Researcher: The target is the sulfur relay protein DsrH from Shewanella: MILHLIQQSPNQDRALACCLPFVQNHDTIMLLGDSINALLLAEWQNRLQPLNVRMLTVDVQARGLTQRLSHCTQISYQEFVSLSLNHSKVISW

The starting nanobody, numbered sequentially along its chain, is: QLQLVESGGGLVQAGGSMRLSCAASRNYDAKESGWHRQAPGKQRELVAKIVNGTPYYADSVKGRFTISRDNTKNTVYLQMNSLKVEDTAVYYCAADDTSQRIWYWGQGTQVTVSS

Predicted complex (target, then binder):
């Protein structure tokens, strides 16, 4: 079980694109900061739809996206810490 | 550890209906739970999910499938109506458990739709 951390949108770098081929069924993708903007793009919505994706409530609220990303599971920072402790590896892309 | 067990799969004729159940091994609180499917030779795809009590559906199943959760039984259901041959797949239940902050998968149940 790997927790994949993504911090930049796909318009800023290729981290998310390079990450996807390595994501396995039990893995989690954690979108941090500006990377949550990926889900405003139809291409990335479709590519991420079958995957276990999480984001911080504070990142969503700070960008005014609470309603637009209501279909995505949003977690607190405390929940993010627990998520990271329960994965065998954490990889930042 | 939370275990998810799917049931209700099997063989059904096209146009028929089937209800899948996903029972949890204990009480749990989930922000997200749902159903995915994988047809032979294809990638696993989302079918339906509930996020904070609100259901969301893949375009291919909208209007035909309904997801629901019974919190008293810790069970998530997928009601599948107007089934098509294209719905043939192994159906997997998935959920997070906010107490463990881990994503869990069931082992899958086969659904086969014959013409």
């Amino acid at each position: 079980m790997i927790l994949h951390l993504i911090q930049q949108s796909p318009n800023q770098d290729r981290a998310l694109a390079c990450c996807l081929p390595f994501v396995q069924n039990h893995d989690t993708i954690m979108l941090l900061g500006d990377s949550i903007n990926a889900l405003l793009l139809a291409e990335w919505q479709n590519r991420l739809q079958p995957l276990n994706v999480r984001m911080l409530t504070v990142d969503v609220q700070a960008r005014g996206l609470t309603q637009r990303l209501s279909h995505c599971t949003q977690i607190s920072y405390q929940e993010f810490v627990s998520l990271s402790l329960n994965h065998s590896k954490v990889i930042s892309w | 550890q939370l275990q998810l067990v799917e049931s209700g799969g099997g063989l059904v004729q096209a146009g028929g209906s089937m209800r899948l159940s996903c029972a949890a091994s204990r009480n749990y609180d989930a922000k997200e739970s749902g159903w995915h499917r994988q047809a032979p030779g294809k990638q696993r795809e989302l079918v339906a999910k509930i996020v904070n009590g609100t259901p969301y559906y893949a375009d291919s199943v909208k209007g035909r499938f309904t997801i629901s959760r019974d919190n008293t039984k810790n069970t998530v259901y997928l009601q599948m109506n107007s089934l098509k041959v294209e719905d043939t797949a192994v159906y997997y239940c998935a959920a997070d458990d906010t107490s463990q902050r881990i994503w869990y998968w069931g082992q899958g149940t086969q659904v086969t739709v014959s013409s």

All structures and binding outcomes here are computed rather than measured.

If K49S were made in the binder, would you call the result stronger or weaker?

Modeller: Much weaker, by prediction. K49, in the binder's CDR2, hydrogen-bonds to the backbone of target H71. Serine is probably too short to reach it, and the candidate has no reliable modelled placement.

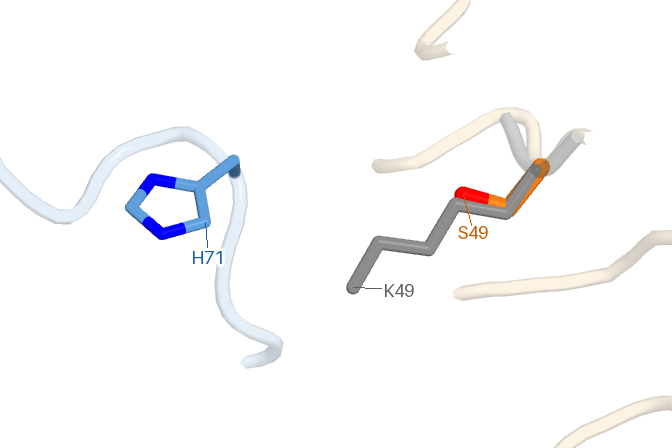
K49S laid onto the earlier design's pose near target H71, with the old side chain gray, the new one orange and target residues blue. Each close-up shows one of several predicted models, with close polar atoms joined by dashes; the text counts only contacts that most of the models share.

Researcher: What would you expect from E32I?

Modeller: Expect far weaker binding. E32 in CDR1 forms a salt bridge with target R54 and a hydrogen bond to target T73. An isoleucine side chain can make neither, which may be why no convincing complex emerges.

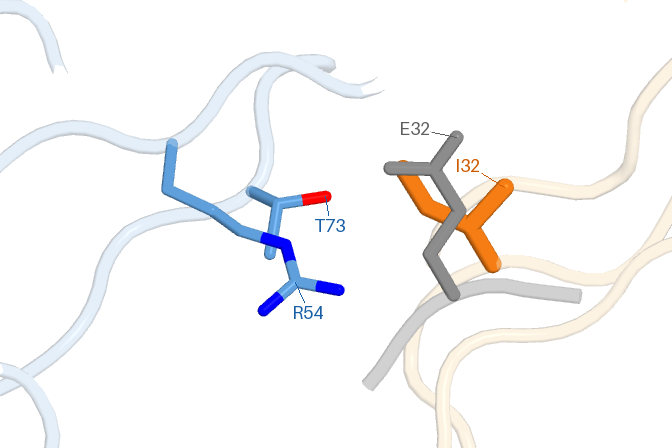
E32I with target R54 and T73.

Researcher: Does K31Y raise binding?

Modeller: It doesn't; predicted binding falls sharply. K31 in CDR1 lies against target T73, hydrogen-bonds to the backbone of target Q74 and pairs with target E79. Tyrosine removes the positive charge, but the candidate's position is too uncertain to show what causes the loss.

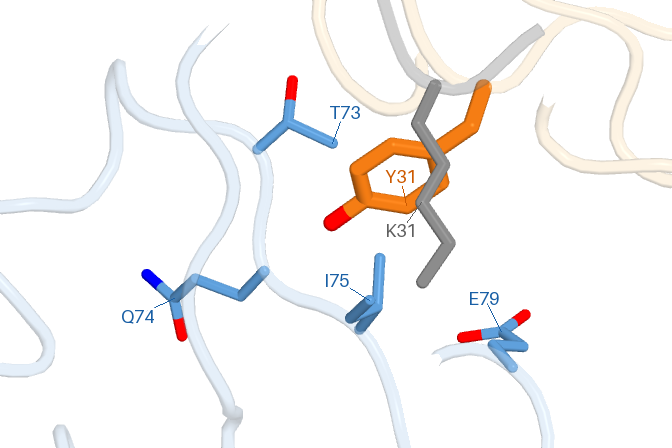
K31Y with target T73, Q74, I75 and E79.

Researcher: Would switching to V51T be an improvement?

Modeller: No, a large predicted setback. V51 in CDR2 rests against target H71. Threonine is similar in size but replaces a methyl with a hydroxyl, so this spot may need a nonpolar surface. There is no trustworthy pose to check that against.

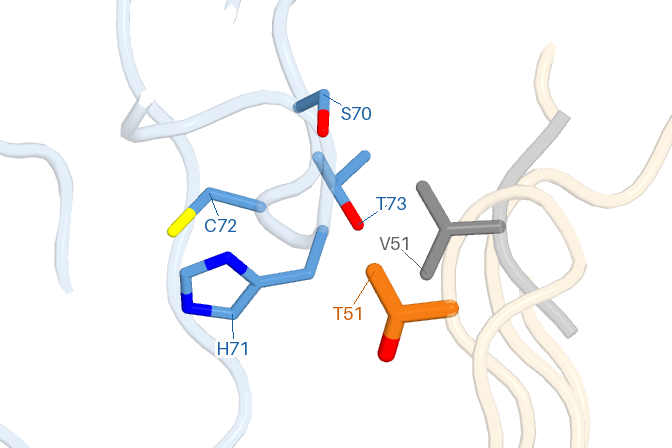
V51T with target S70, H71, C72 and T73.

Researcher: Would D96T bind better or worse than the best design so far?

Modeller: Far worse in the prediction, so the starting design stays. D96 in CDR3 joins the binder's E32 in pairing with target R54. With neutral threonine, the binder finds no dependable placement, suggesting that this arginine needs both acidic partners.

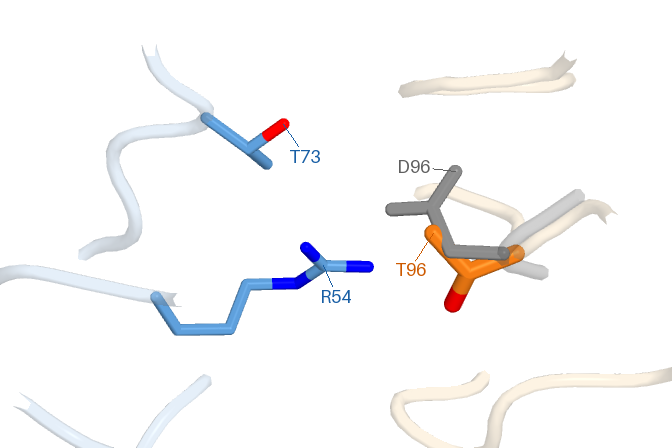
D96T with target R54 and T73.

Researcher: Would you call Q100D a stronger or weaker binder?

Modeller: Stronger, as modelled, and the change is carried forward. This CDR3 residue hydrogen-bonds to target N86 through its own backbone both before and after, while the binder's W103 stops touching target R54. The shorter, negatively charged side chain may suit the loop or its surroundings, but the contacts don't explain the gain.

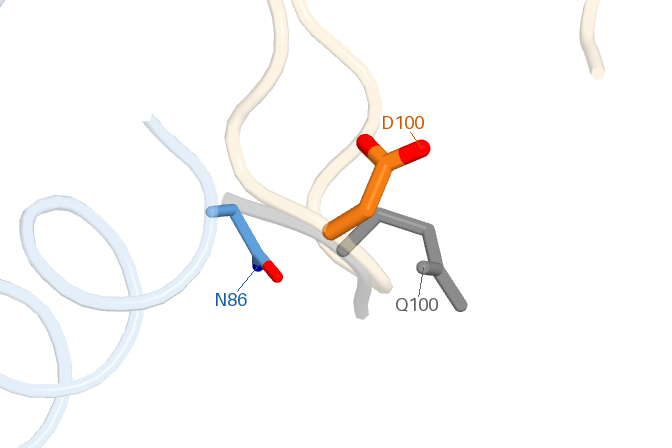
Q100D with target N86.

Researcher: What would you expect if E32N were added to that design?

Modeller: Expect weaker binding. Asparagine, shorter and neutral, loses the salt bridge to target R54 and only grazes target T73. The binder's K31 also lets go of target T73 and Q74, and its D100 loses the bond to target N86. Polarity alone seems unable to replace glutamate's charge and reach.

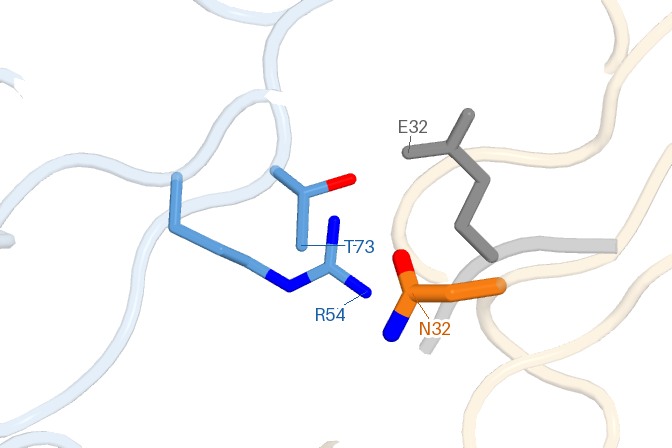
E32N with target R54 and T73.

Researcher: Say whether I102A raises binding.

Modeller: It doesn't; it lowers predicted binding. I102 in CDR3 sits against target M1 and N86, whereas alanine keeps no consistent contact. A lone methyl group is probably too small to fill that space.

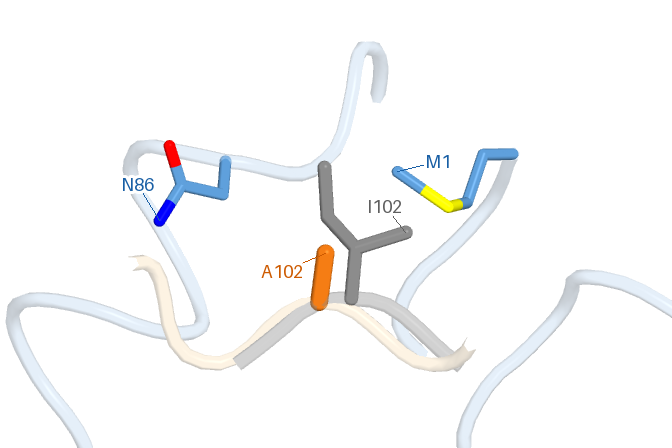
I102A with target M1 and N86.

Researcher: Would K31R improve on the best design so far?

Modeller: No, it is a predicted setback. Arginine keeps the positive charge and the same interactions with target T73, Q74 and E79, so the contacts leave the loss unexplained. Its broader tip may simply fit less comfortably.

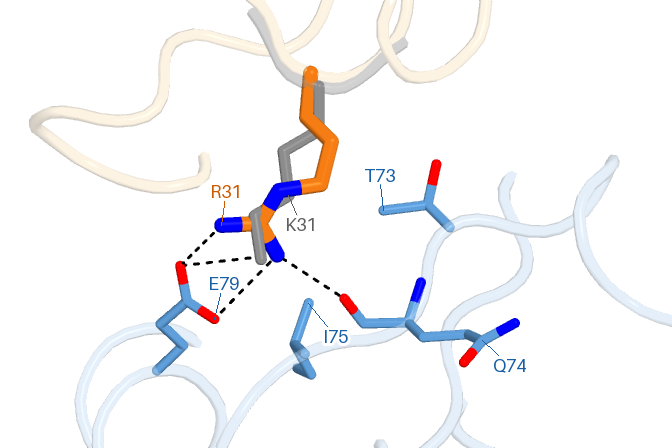
K31R with target T73, Q74, I75 and E79.

Researcher: Would the Y56V candidate bind better or worse?

Modeller: Worse, by prediction. Y56 in CDR2 leans on target H71 and hydrogen-bonds to target S70 at both side chain and backbone. Valine still touches H71 but has no hydroxyl, and losing the bonds to S70 is the likely cost.

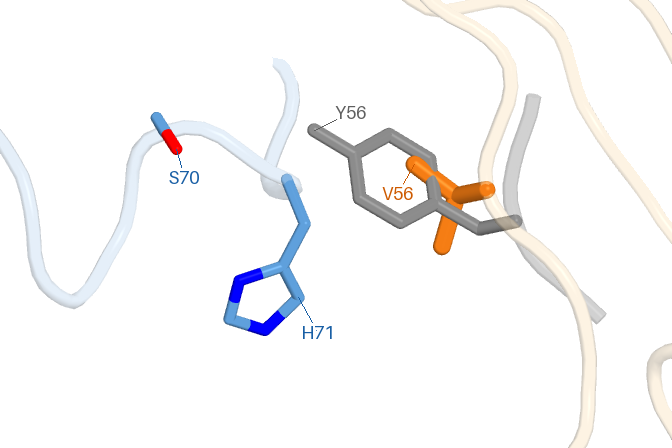
Y56V with target S70 and H71.

Researcher: If I102L were made, would the binder be stronger or weaker?

Modeller: Much stronger in the prediction, so it joins Q100D in the best design so far. Leucine keeps the contacts with target M1 and N86 and also reaches target H87. It matches isoleucine in size but branches farther from the backbone, which probably fits this patch more closely.

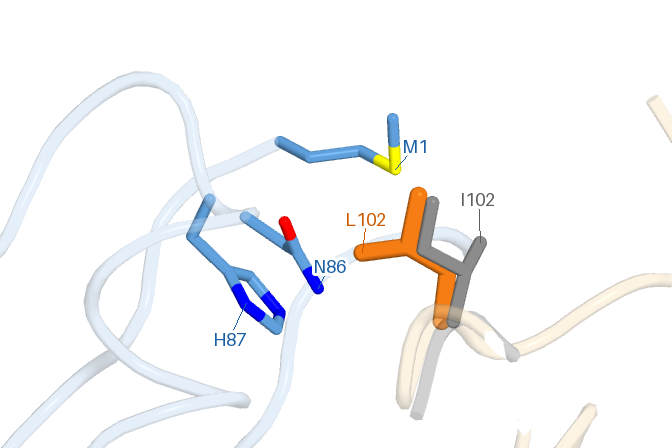
I102L with target M1, N86 and H87.

Researcher: What would you expect from D100H?

Modeller: Expect much weaker binding. The backbone bond to target N86 survives, though the binder's Y56 loses its bond to the backbone of target S70. That hardly accounts for so large a drop. Since aspartate outranks both glutamine and histidine, small size or negative charge may matter here.

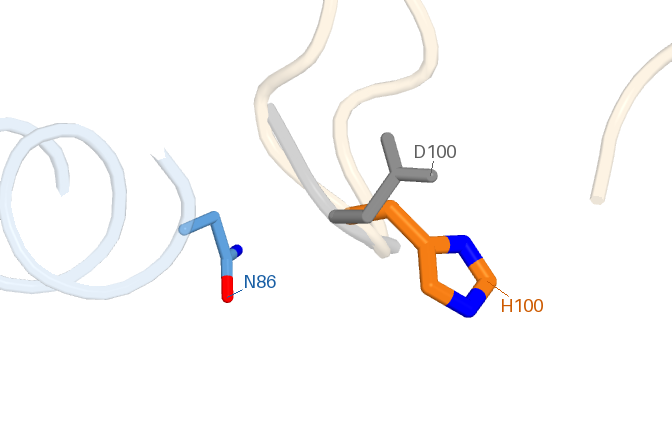
D100H with target N86.

Researcher: Does R101L raise binding?

Modeller: It does, as modelled, and it is kept alongside Q100D/I102L. R101 in CDR3 lies along target E79, S82 and L83, forming a salt bridge with E79. Leucine retains only the packing against E79 and L83, and the binder's K31 loses its bond to the backbone of target Q74. Those losses don't explain a gain, but a compact nonpolar side chain may suit this helix surface better than a flexible, charged one.

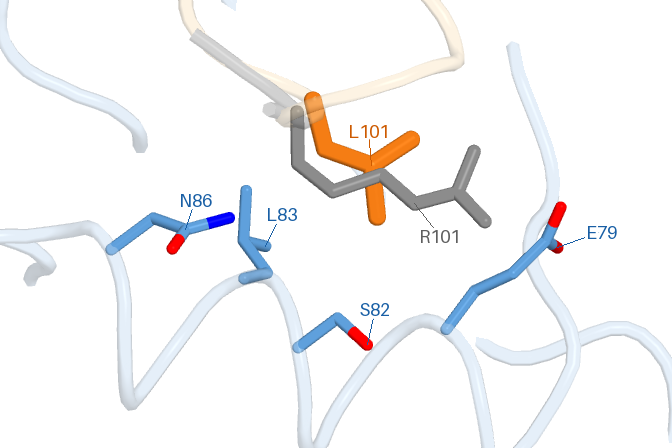
R101L with target E79, S82, L83 and N86.

Researcher: Would switching to K49Y be an improvement?

Modeller: No, a major predicted setback, with no well-defined binding position. A rigid ring probably cannot reproduce lysine's hydrogen bond to the backbone of target H71. Serine also fares badly, which points to a need for lysine's slender reach and charged tip.

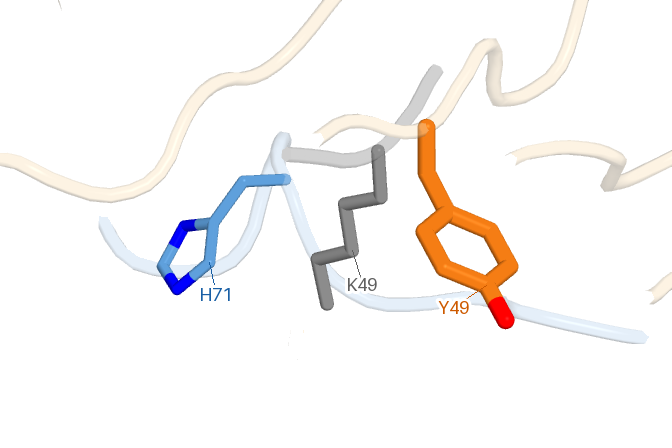
K49Y with target H71.

Researcher: Would K31Y, made on the best design so far, bind better or worse?

Modeller: Neither; predicted binding is about the same, and lysine stays. Here K31 touches target T73 and I75 and forms a salt bridge with target E79. Tyrosine rests against T73 and E79 and hydrogen-bonds to the latter, while the binder's W105 gains contact with target H26. The same change is very costly in the starting design, so the CDR3 changes together may make this position more tolerant.

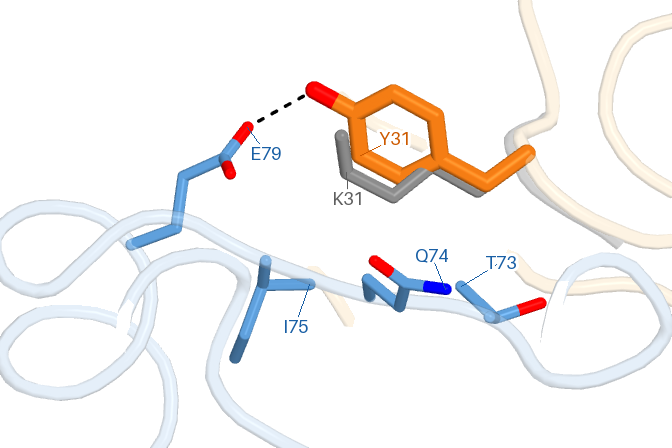
K31Y with target T73, Q74, I75 and E79.

Researcher: What would you expect if L102T were applied?

Modeller: Expect weaker binding. Threonine holds on to target M1 but loses target N86 and H87, and the backbone of the binder's W103 no longer bonds to target H26. As with alanine, a smaller side chain seems to leave the patch underfilled.

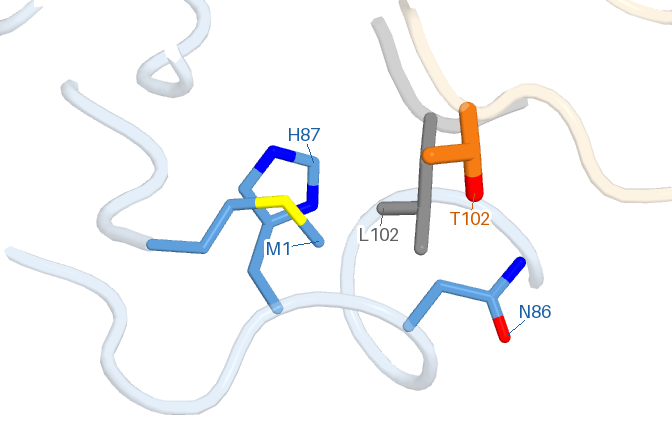
L102T with target M1, N86 and H87.

Researcher: Which candidate ranks highest overall?

Modeller: Q100D/R101L/I102L, which has a confidently modelled interface and is predicted to bind far better than the start. Its sequence is: QLQLVESGGGLVQAGGSMRLSCAASRNYDAKESGWHRQAPGKQRELVAKIVNGTPYYADSVKGRFTISRDNTKNTVYLQMNSLKVEDTAVYYCAADDTSDLLWYWGQGTQVTVSS

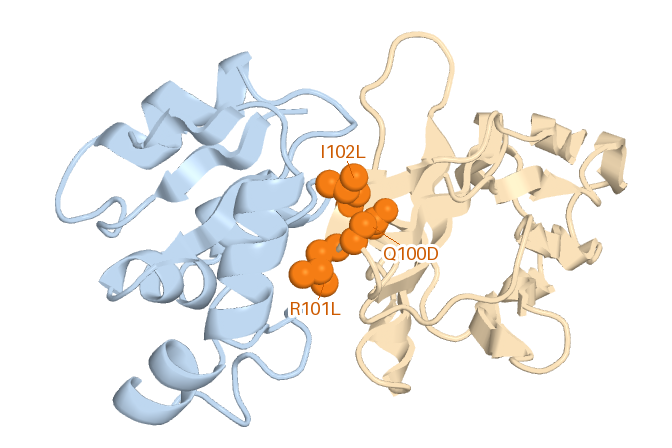
The whole final complex, with the target pale blue, the binder pale orange and the side chains of Q100D/R101L/I102L as orange spheres.

Researcher: What does this target want from a binder?

Modeller: The predictions favor acidic residues at binder positions 32 and 96, both paired with target R54. Around target S70 and H71, they favor the binder's K49 for its reach to the backbone, V51 for nonpolar packing and Y56 for its ring and hydroxyl. Lysine suits binder position 31, opposite target E79; arginine does worse, and tyrosine matches it only in the design with the changed CDR3.

Within CDR3, they favor aspartate at 100, leucine at 101 against target E79 and L83, and leucine at 102 against target M1, N86 and H87. The binder's H36, L46, W103 and W105 also touch the target, but no candidate tests them.

The changes to avoid, on these predictions, are neutralizing either acid at target R54, replacing the binder's K49, making position 51 polar, trading Y56 for a small nonpolar residue, putting histidine at 100 and shrinking the side chain at 102.